The target is 6-carboxy-5,6,7,8-tetrahydropterin synthase, and the binder is a nanobody. All structures and binding outcomes described here are computed predictions, and none comes from an assay.

Target sequence: MSTTKSGVYELVQTVRFESARRLPRTPPSHPCHNVYGLAFYLDIHVEGRLDPATGWVFDFAEIDRAMKPLRDRIDHHYLNDIEGLDNPTSEVLVTWIWDHLKPALPGLTQLILKENDVSRVIYRG

Starting nanobody: QVQLVESGGGLVQPGGSLRLSCVASGFTSDSYIDNWFRQAPGKEREFVAGVFRLRGTTYYADSVKGRFTVSRDDAKNTVYLQMNSLKPEDTGVYYCKRDDIDTLEPLWGQGTQVTVSS

Structure prediction before any mutation:
């Protein structure tokens, strides 16, 4: 019997958003000390089991639905005006997203936040 | 070539108004933000106000909220800064800056002088 092979799956959804921010704790000479814009890519990992009736774990639209209110607050917004994001490093931002997203997605296991092609922050709660 | 040119600066009395313009030419991307900065003599350049190209969302430094408004005219590829209730501490050279969100390479204008004095 292959019950171990139909066990647990991890679903990953990527969301892109664009924000303006400054990192006020950097020295005045640092490029991030003054306001700039950038794109973020966020991988949202949700764990689940196959539903034997359908053969899928659940609808990816649930991840989009849970993320939409957060995306509406941060996409095309100045992050430093948002409560809890006055010093919005990737670590602070990904933690802020986790804290707001986890209640709506109990199966959430991991967030990966990318500012560019070469570096990322991984947060697991 | 991509250029930003500011205009509209001048001398004004406290309580007065000015409207600054920043005209962009040669730009081909829609994924950018435009910010206004200012620099008083002997001080570091400071953020004033900004706007996103695509959704037009605006944001402001605390010192200018309620007095300054940033807007865009896409047909003219121009960003405006309407400055009302001007104070002597608003004096400085005002620069526009465009950030391409994907490349993070900034483009700066050369600046326009604003002087608020009695």
């Amino acid at each position: 019997m292959s019950t171990t092979k139909s066990g647990v799956y991890e679903l990953v959804q990527t969301v892109r958003f664009e924000s303006a921010r400054r990192l006020p704790r950097t020295p005045p000479s640092h490029p991030c000390h003054n306001v700039y814009g950038l794109a973020f890519y966020l991988d949202i990992h949700v764990e689940g089991r196959l539903d034997p009736a359908t053969g899928w774990v659940f609808d990816f639209a649930e991840i989009d639905r849970a993320m939409k209110p957060l995306r509406d607050r941060i996409d095309h917004h100045y992050l430093n005006d948002i409560e809890g994001l006055d010093n919005p490093t990737s670590e602070v931002l990904v933690t802020w997203i986790w804290d707001h997203l986890k209640p709506a997605l109990p199966g959430l296991t991991q967030l990966i936040l990318k500012e560019n092609d070469v570096s990322r922050v991984i947060y697991r709660g | 070539q991509v250029q930003l040119v500011e205009s509209g600066g001048g001398l004004v009395q406290p309580g007065g108004s000015l409207r600054l313009s920043c005209v962009a030419s040669g730009f081909t991307s829609d994924s950018y933000i435009d910010n206004w900065f200012r620099q008083a003599p002997g001080k570091e350049r400071e953020f004033v106000a900004g706007v996103f190209r695509l959704r037009g969302t605006t944001y402001y430094a605390d010192s200018v909220k309620g007095r300054f408004t940033v807007s865009r005219d896409d047909a003219k590829n121009t960003v405006y800064l309407q400055m009302n209730s001007l104070k002597p501490e608003d004096t400085g050279v005002y620069y526009c800056k465009r950030d391409d969100i994907d490349t993070l390479e900034p483009l700066w204008g050369q600046g326009t002088q604003v002087t608020v004095s009695s």

The site spans target strand residues R16 to R21 and Y36 to Y41, together with nearby loops. Numbering runs sequentially along each chain rather than following an antibody scheme. All mutations are in the binder, and the starting design is the first lead.

## Variant 1

In N35->R + R55->N, CDR1 residue N35 only grazes target V35, while CDR2 residue R55 forms a salt bridge with target D75 and rests on H76. The mutations severely compromise predicted affinity. No reliable pose emerges; arginine may crowd position 35, but the two effects cannot be separated.

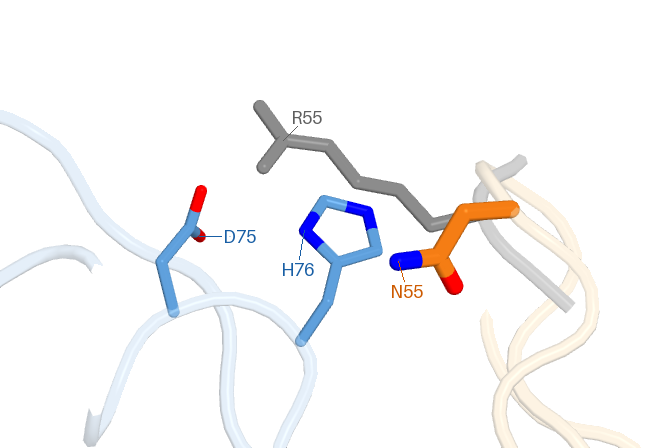
R55->N overlaid on the earlier pose near target D75 and H76, with the old side chain gray, the new one orange and target residues blue. Throughout, dashed lines are the polar contacts of just the one model drawn; some don't hold up in repeat predictions, and the text doesn't count them.

## Variant 2

N35->S + Y59->K changes N35 again, along with CDR2 residue Y59, which lies against target A20 and Y78. The predicted consequence is greatly weakened binding. The complex cannot be modelled confidently, perhaps because charged lysine poorly suits that largely nonpolar patch.

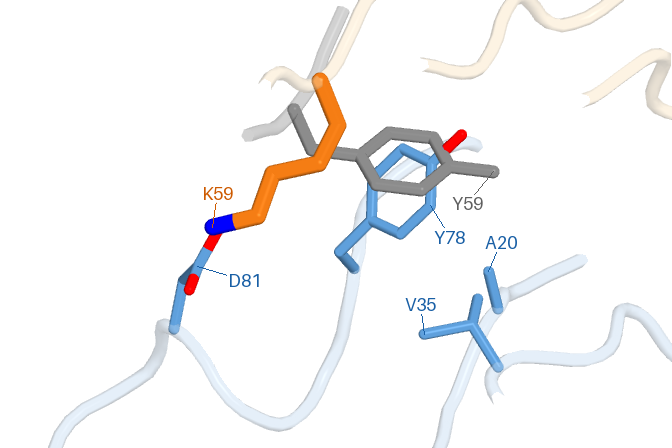
Y59->K with target A20, V35, Y78 and D81.

## Variant 3

N35->W + D102->Y replaces the lightly engaged N35 and the CDR3 aspartate that pairs with target R16. In our computational screen, the pair is predicted to weaken binding sharply. With no dependable pose, tryptophan's bulk and the loss of the salt bridge are both plausible causes.

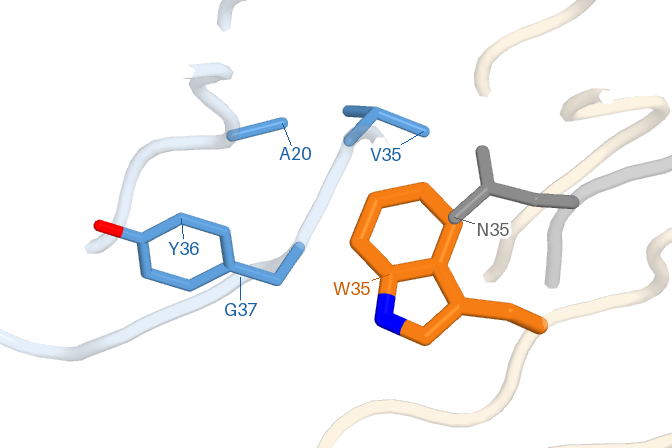
N35->W with target A20, V35, Y36 and G37.

## Variant 4

R55->S + D99->N alters R55, which meets target D75 and H76, and CDR3 residue D99, which leans on target Y36. Following these mutations, the binder is expected to bind more tightly, and it becomes the current lead.

S55 hydrogen-bonds to target H76, and N99 adds a hydrogen bond to the target G37 backbone. Elsewhere, binder N35 gains a hydrogen bond while S31 and T57 lose theirs. The D75 salt bridge is evidently dispensable. Unlike aspartate, asparagine can donate to a backbone carbonyl, which may help, although neither mutation is tested alone.

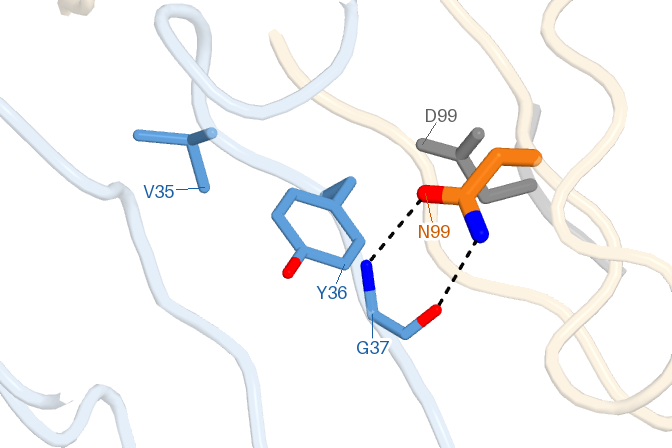
D99->N with target V35, Y36 and G37.

## Variant 5

In F52->Y + I101->H, CDR2 residue F52 nestles against target S19, A20, H76 and H77, and CDR3 residue I101 covers target E18 and G37 to A39. The mutations markedly reduce predicted affinity. The pose is unresolved, but both introduce polar groups into close packing, where shedding water may be costly.

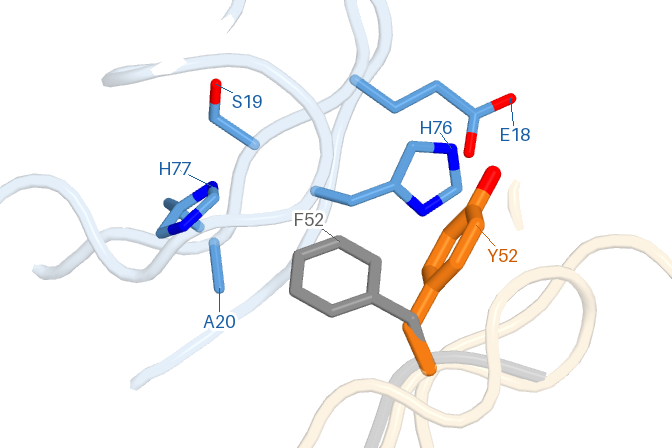
F52->Y overlaid on the earlier pose near target S19, A20, H76 and H77.

## Variant 6

Y59->R + N99->Q replaces the ring on target A20 and Y78 and lengthens the amide that bonds to target G37. The computed consequence is much weaker binding. No convincing pose results; arginine may suit the patch poorly, or glutamine may overshoot its backbone partner.

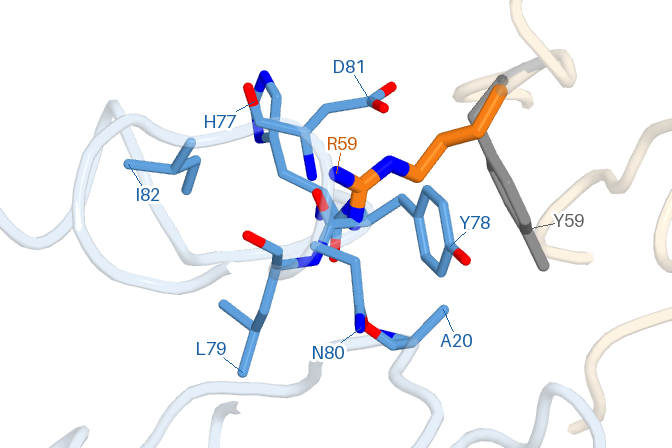
Y59->R overlaid on the earlier pose near target A20, Y78 and D81.

## Variant 7

L54->G + Y59->E removes a CDR2 leucine that brushes target E18 and H76, plus the tyrosine on target A20 and Y78. Our screen predicts a large loss of binding. Placement is again uncertain. Position 59 may disfavor charge of either sign, though glycine could also loosen the loop.

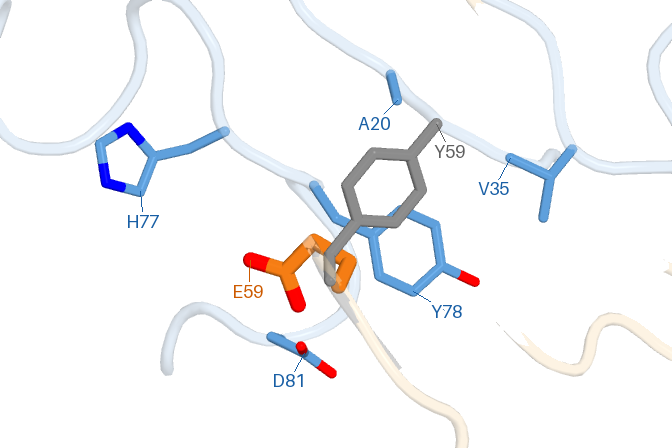
Y59->E overlaid on the earlier pose near target A20, Y78 and D81.

## Variant 8

I101->M + L104->R changes two CDR3 residues: I101 on target E18 and G37 to A39, and L104 on target L38. Following this change, the binder is predicted to bind more tightly, making it the current lead.

M101 reaches target S19 and forms a backbone-to-backbone hydrogen bond with A39. R104 keeps the L38 contact and engages target E115 through a salt bridge and a backbone hydrogen bond. Binder S31 regains its bond to target E18, while N35 loses its own. These gains apparently outweigh the proximity of R104 to positively charged target R21.

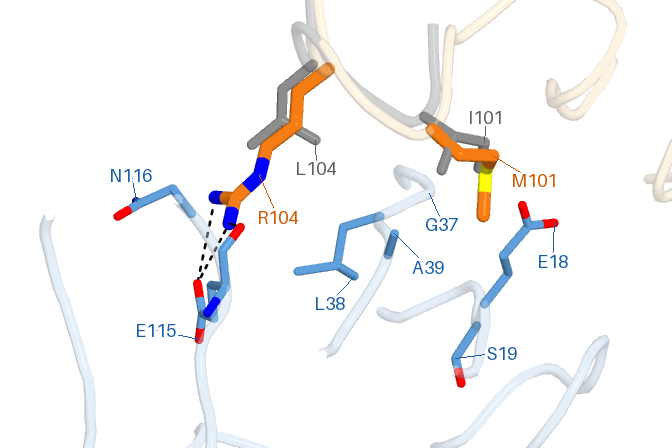
I101->M + L104->R with target E18, L38, A39 and E115.

## Variant 9

Y59->L + N99->L places leucines where tyrosine contacts target A20 and Y78 and asparagine bonds to target G37. The mutations strongly compromise modelled affinity. L59 retains only Y78, L99 cannot make the hydrogen bond, and R104 loses its bond to the target E115 backbone. Leaving backbone groups unpaired may account for the drop.

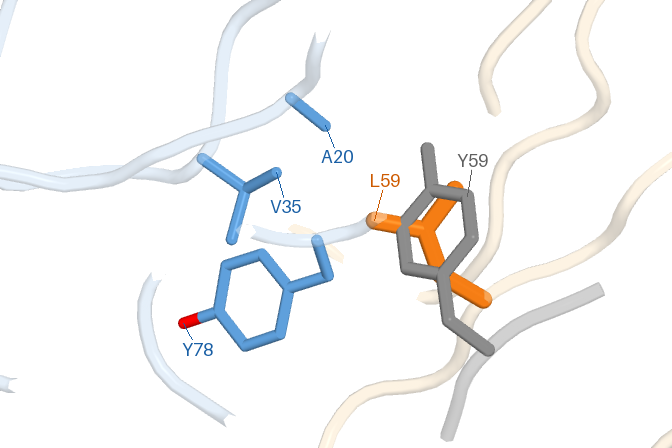
Y59->L with target A20, V35 and Y78.

## Variant 10

I33->L + Y59->I changes CDR1 residue I33, which sits on target Y36 and G37, and Y59, on target A20 and Y78. The predicted consequence is preserved binding, and the current lead stays.

L33 keeps target G37 and I59 keeps target Y78, so a nonpolar side chain can apparently replace the ring. This variant also loses the A20 contact and the R104 backbone bond, which points to N99->L as the likelier liability in variant 9.

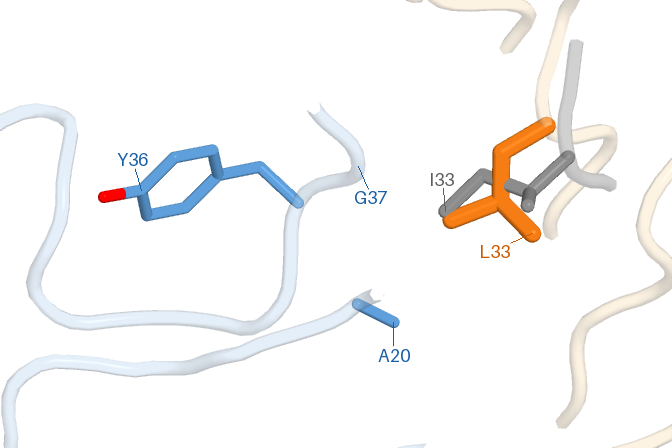
I33->L with target A20, Y36 and G37.

## Variant 11

S31->G + F52->V removes a CDR1 hydroxyl bonded to target E18 and the ring against target S19, A20, H76 and H77. In our screen, predicted binding falls steeply, and no credible pose is found. Valine probably underfills the space left by phenylalanine; the S31 bond seems less critical, since variant 4 lacks it.

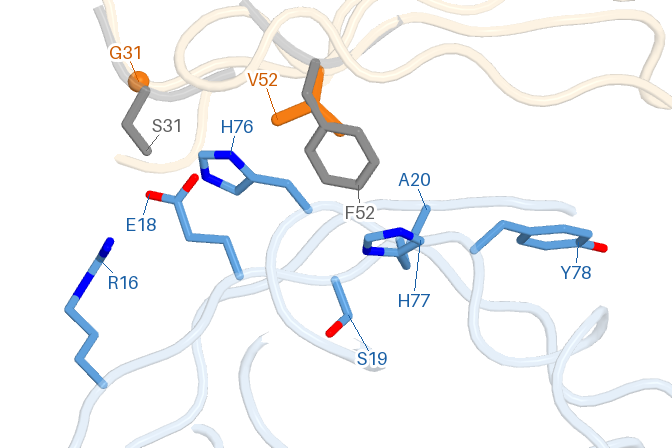
S31->G + F52->V overlaid on the earlier pose near target E18, S19, A20, H76 and H77.

## Variant 12

L54->R + M101->I changes L54, now resting on target H76, and reverts M101, which spans target E18, S19 and G37 to A39. The resulting binder is expected to bind about as tightly as the current lead, which is retained.

R54 only skims target H76, and I101 preserves the backbone bond to target A39. Methionine thus seems unnecessary, hinting that R104 drives the gain in variant 8, unless R54 compensates here.

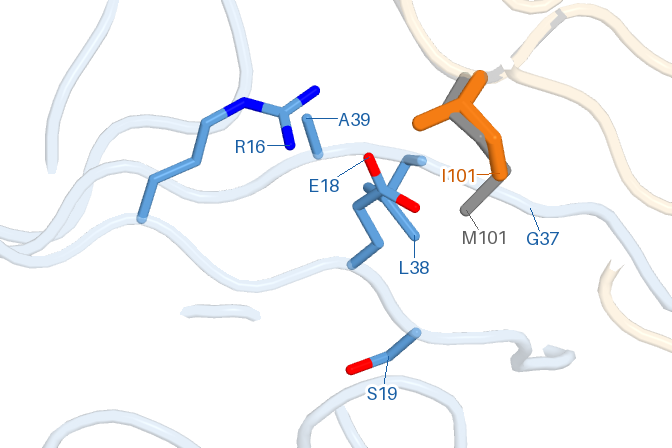
M101->I with target E18, L38 and A39.

## Variant 13

F52->H + M101->H substitutes the nonpolar residues lying on target S19, A20, H76 and H77 and along target G37 to A39. The mutations greatly diminish predicted affinity. No pose is trustworthy, and, as in variant 5, added polarity at either position may be responsible.

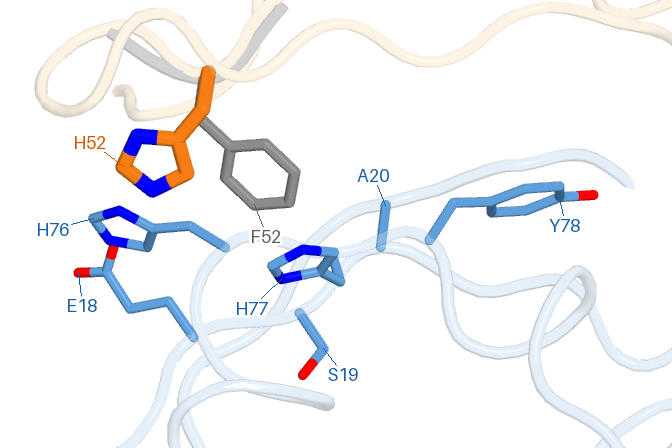
F52->H overlaid on the earlier pose near target S19, A20, H76 and H77.

## Variant 14

R53->P + L54->R alters adjacent CDR2 residues: R53 has no consistent target contact, and L54 rests on target H76. The computed consequence is strengthened binding, and this variant becomes the current lead.

P53 and R54 touch target H76 only lightly, with R54 also grazing E18, so their contacts do not explain the gain. Because L54->R brings no evident benefit in variant 12, proline may help by stiffening the loop, but it is never tested alone.

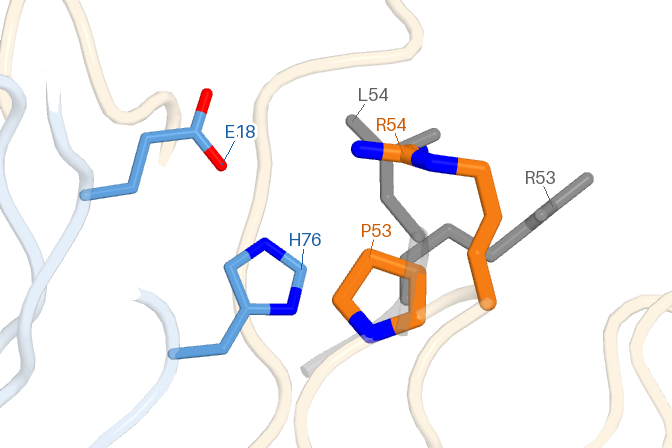
R53->P + L54->R with target E18 and H76.

## Variant 15

F52->I + R104->Q replaces the ring on target S19, A20, H76 and H77 and the arginine on target Y36, L38 and E115. Our screen predicts far weaker binding. I52 reaches only the histidines, while Q104 keeps L38 and the E115 backbone bond but loses Y36 and the salt bridge. Reduced packing and lost charge pairing could both contribute.

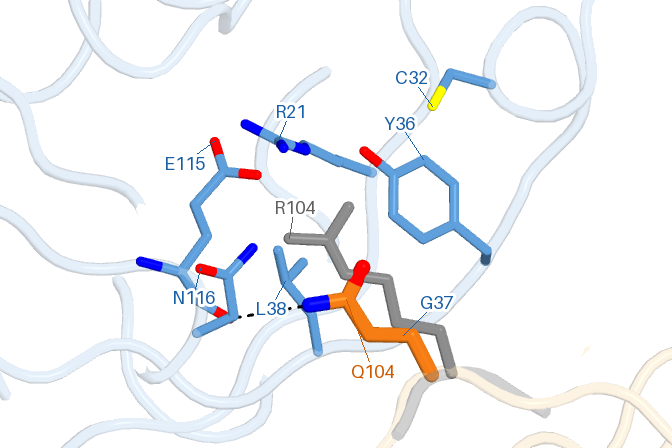
R104->Q with target R21, Y36, L38 and E115.

## Variant 16

Y59->S + M101->Y changes the tyrosine on target A20 and Y78 and the methionine along target E18 and G37 to A39. Following these mutations, the binder is expected to bind much less tightly, with no well-defined pose. Serine may be too small and polar to cover Y78, and tyrosine too bulky beside the strand.

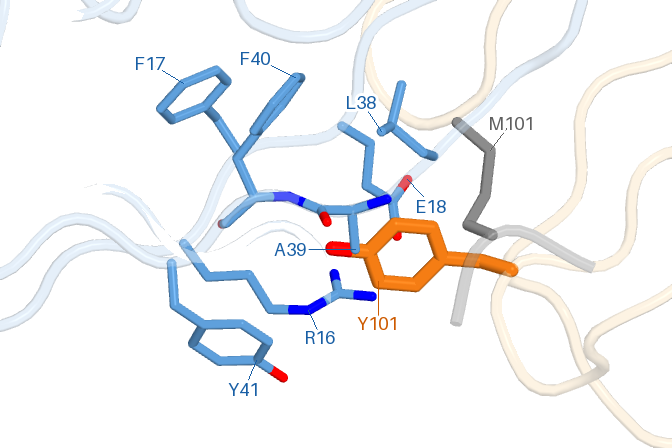
M101->Y overlaid on the earlier pose near target E18, L38 and A39.

## Design preferences

Variant 14 is the best design overall, carrying R53->P + L54->R + R55->S + D99->N + I101->M + L104->R. It has a confidently modelled interface and is predicted to bind far better than the starting nanobody.

Final sequence: QVQLVESGGGLVQPGGSLRLSCVASGFTSDSYIDNWFRQAPGKEREFVAGVFPRSGTTYYADSVKGRFTVSRDDAKNTVYLQMNSLKPEDTGVYYCKRNDMDTREPLWGQGTQVTVSS

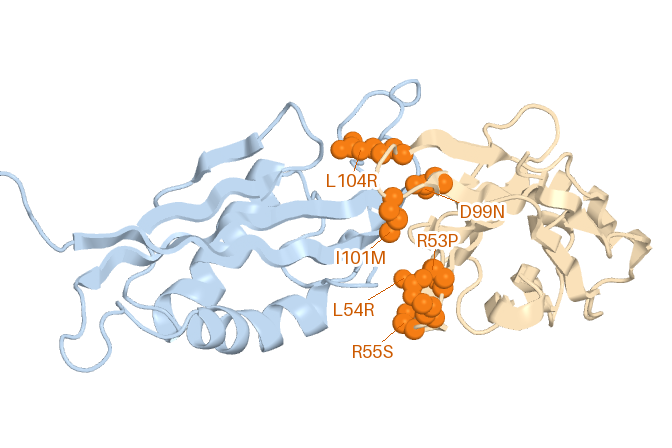
The final complex, with the target pale blue, the binder pale orange and side chains that differ from the start as orange spheres.

The predictions favor a CDR3 that follows the target strand: N99 bonding to the G37 backbone, methionine or isoleucine at 101 beside L38 and A39, and D102 and R104 pairing with target R16 and E115. In CDR2, they favor phenylalanine at 52 against target S19, A20, H76 and H77, serine at 55 bonding to H76, and tyrosine or isoleucine at 59 on Y78, with P53 possibly shaping the loop. Binder F37, F47 and K97 support the interface around target V35.

They disfavor replacing binder N35, F52 or N99, placing charged or small polar residues at 59, putting polar rings at 101, and removing the charges at 102 or 104. Because every variant combines two mutations, these position-by-position preferences remain inferences.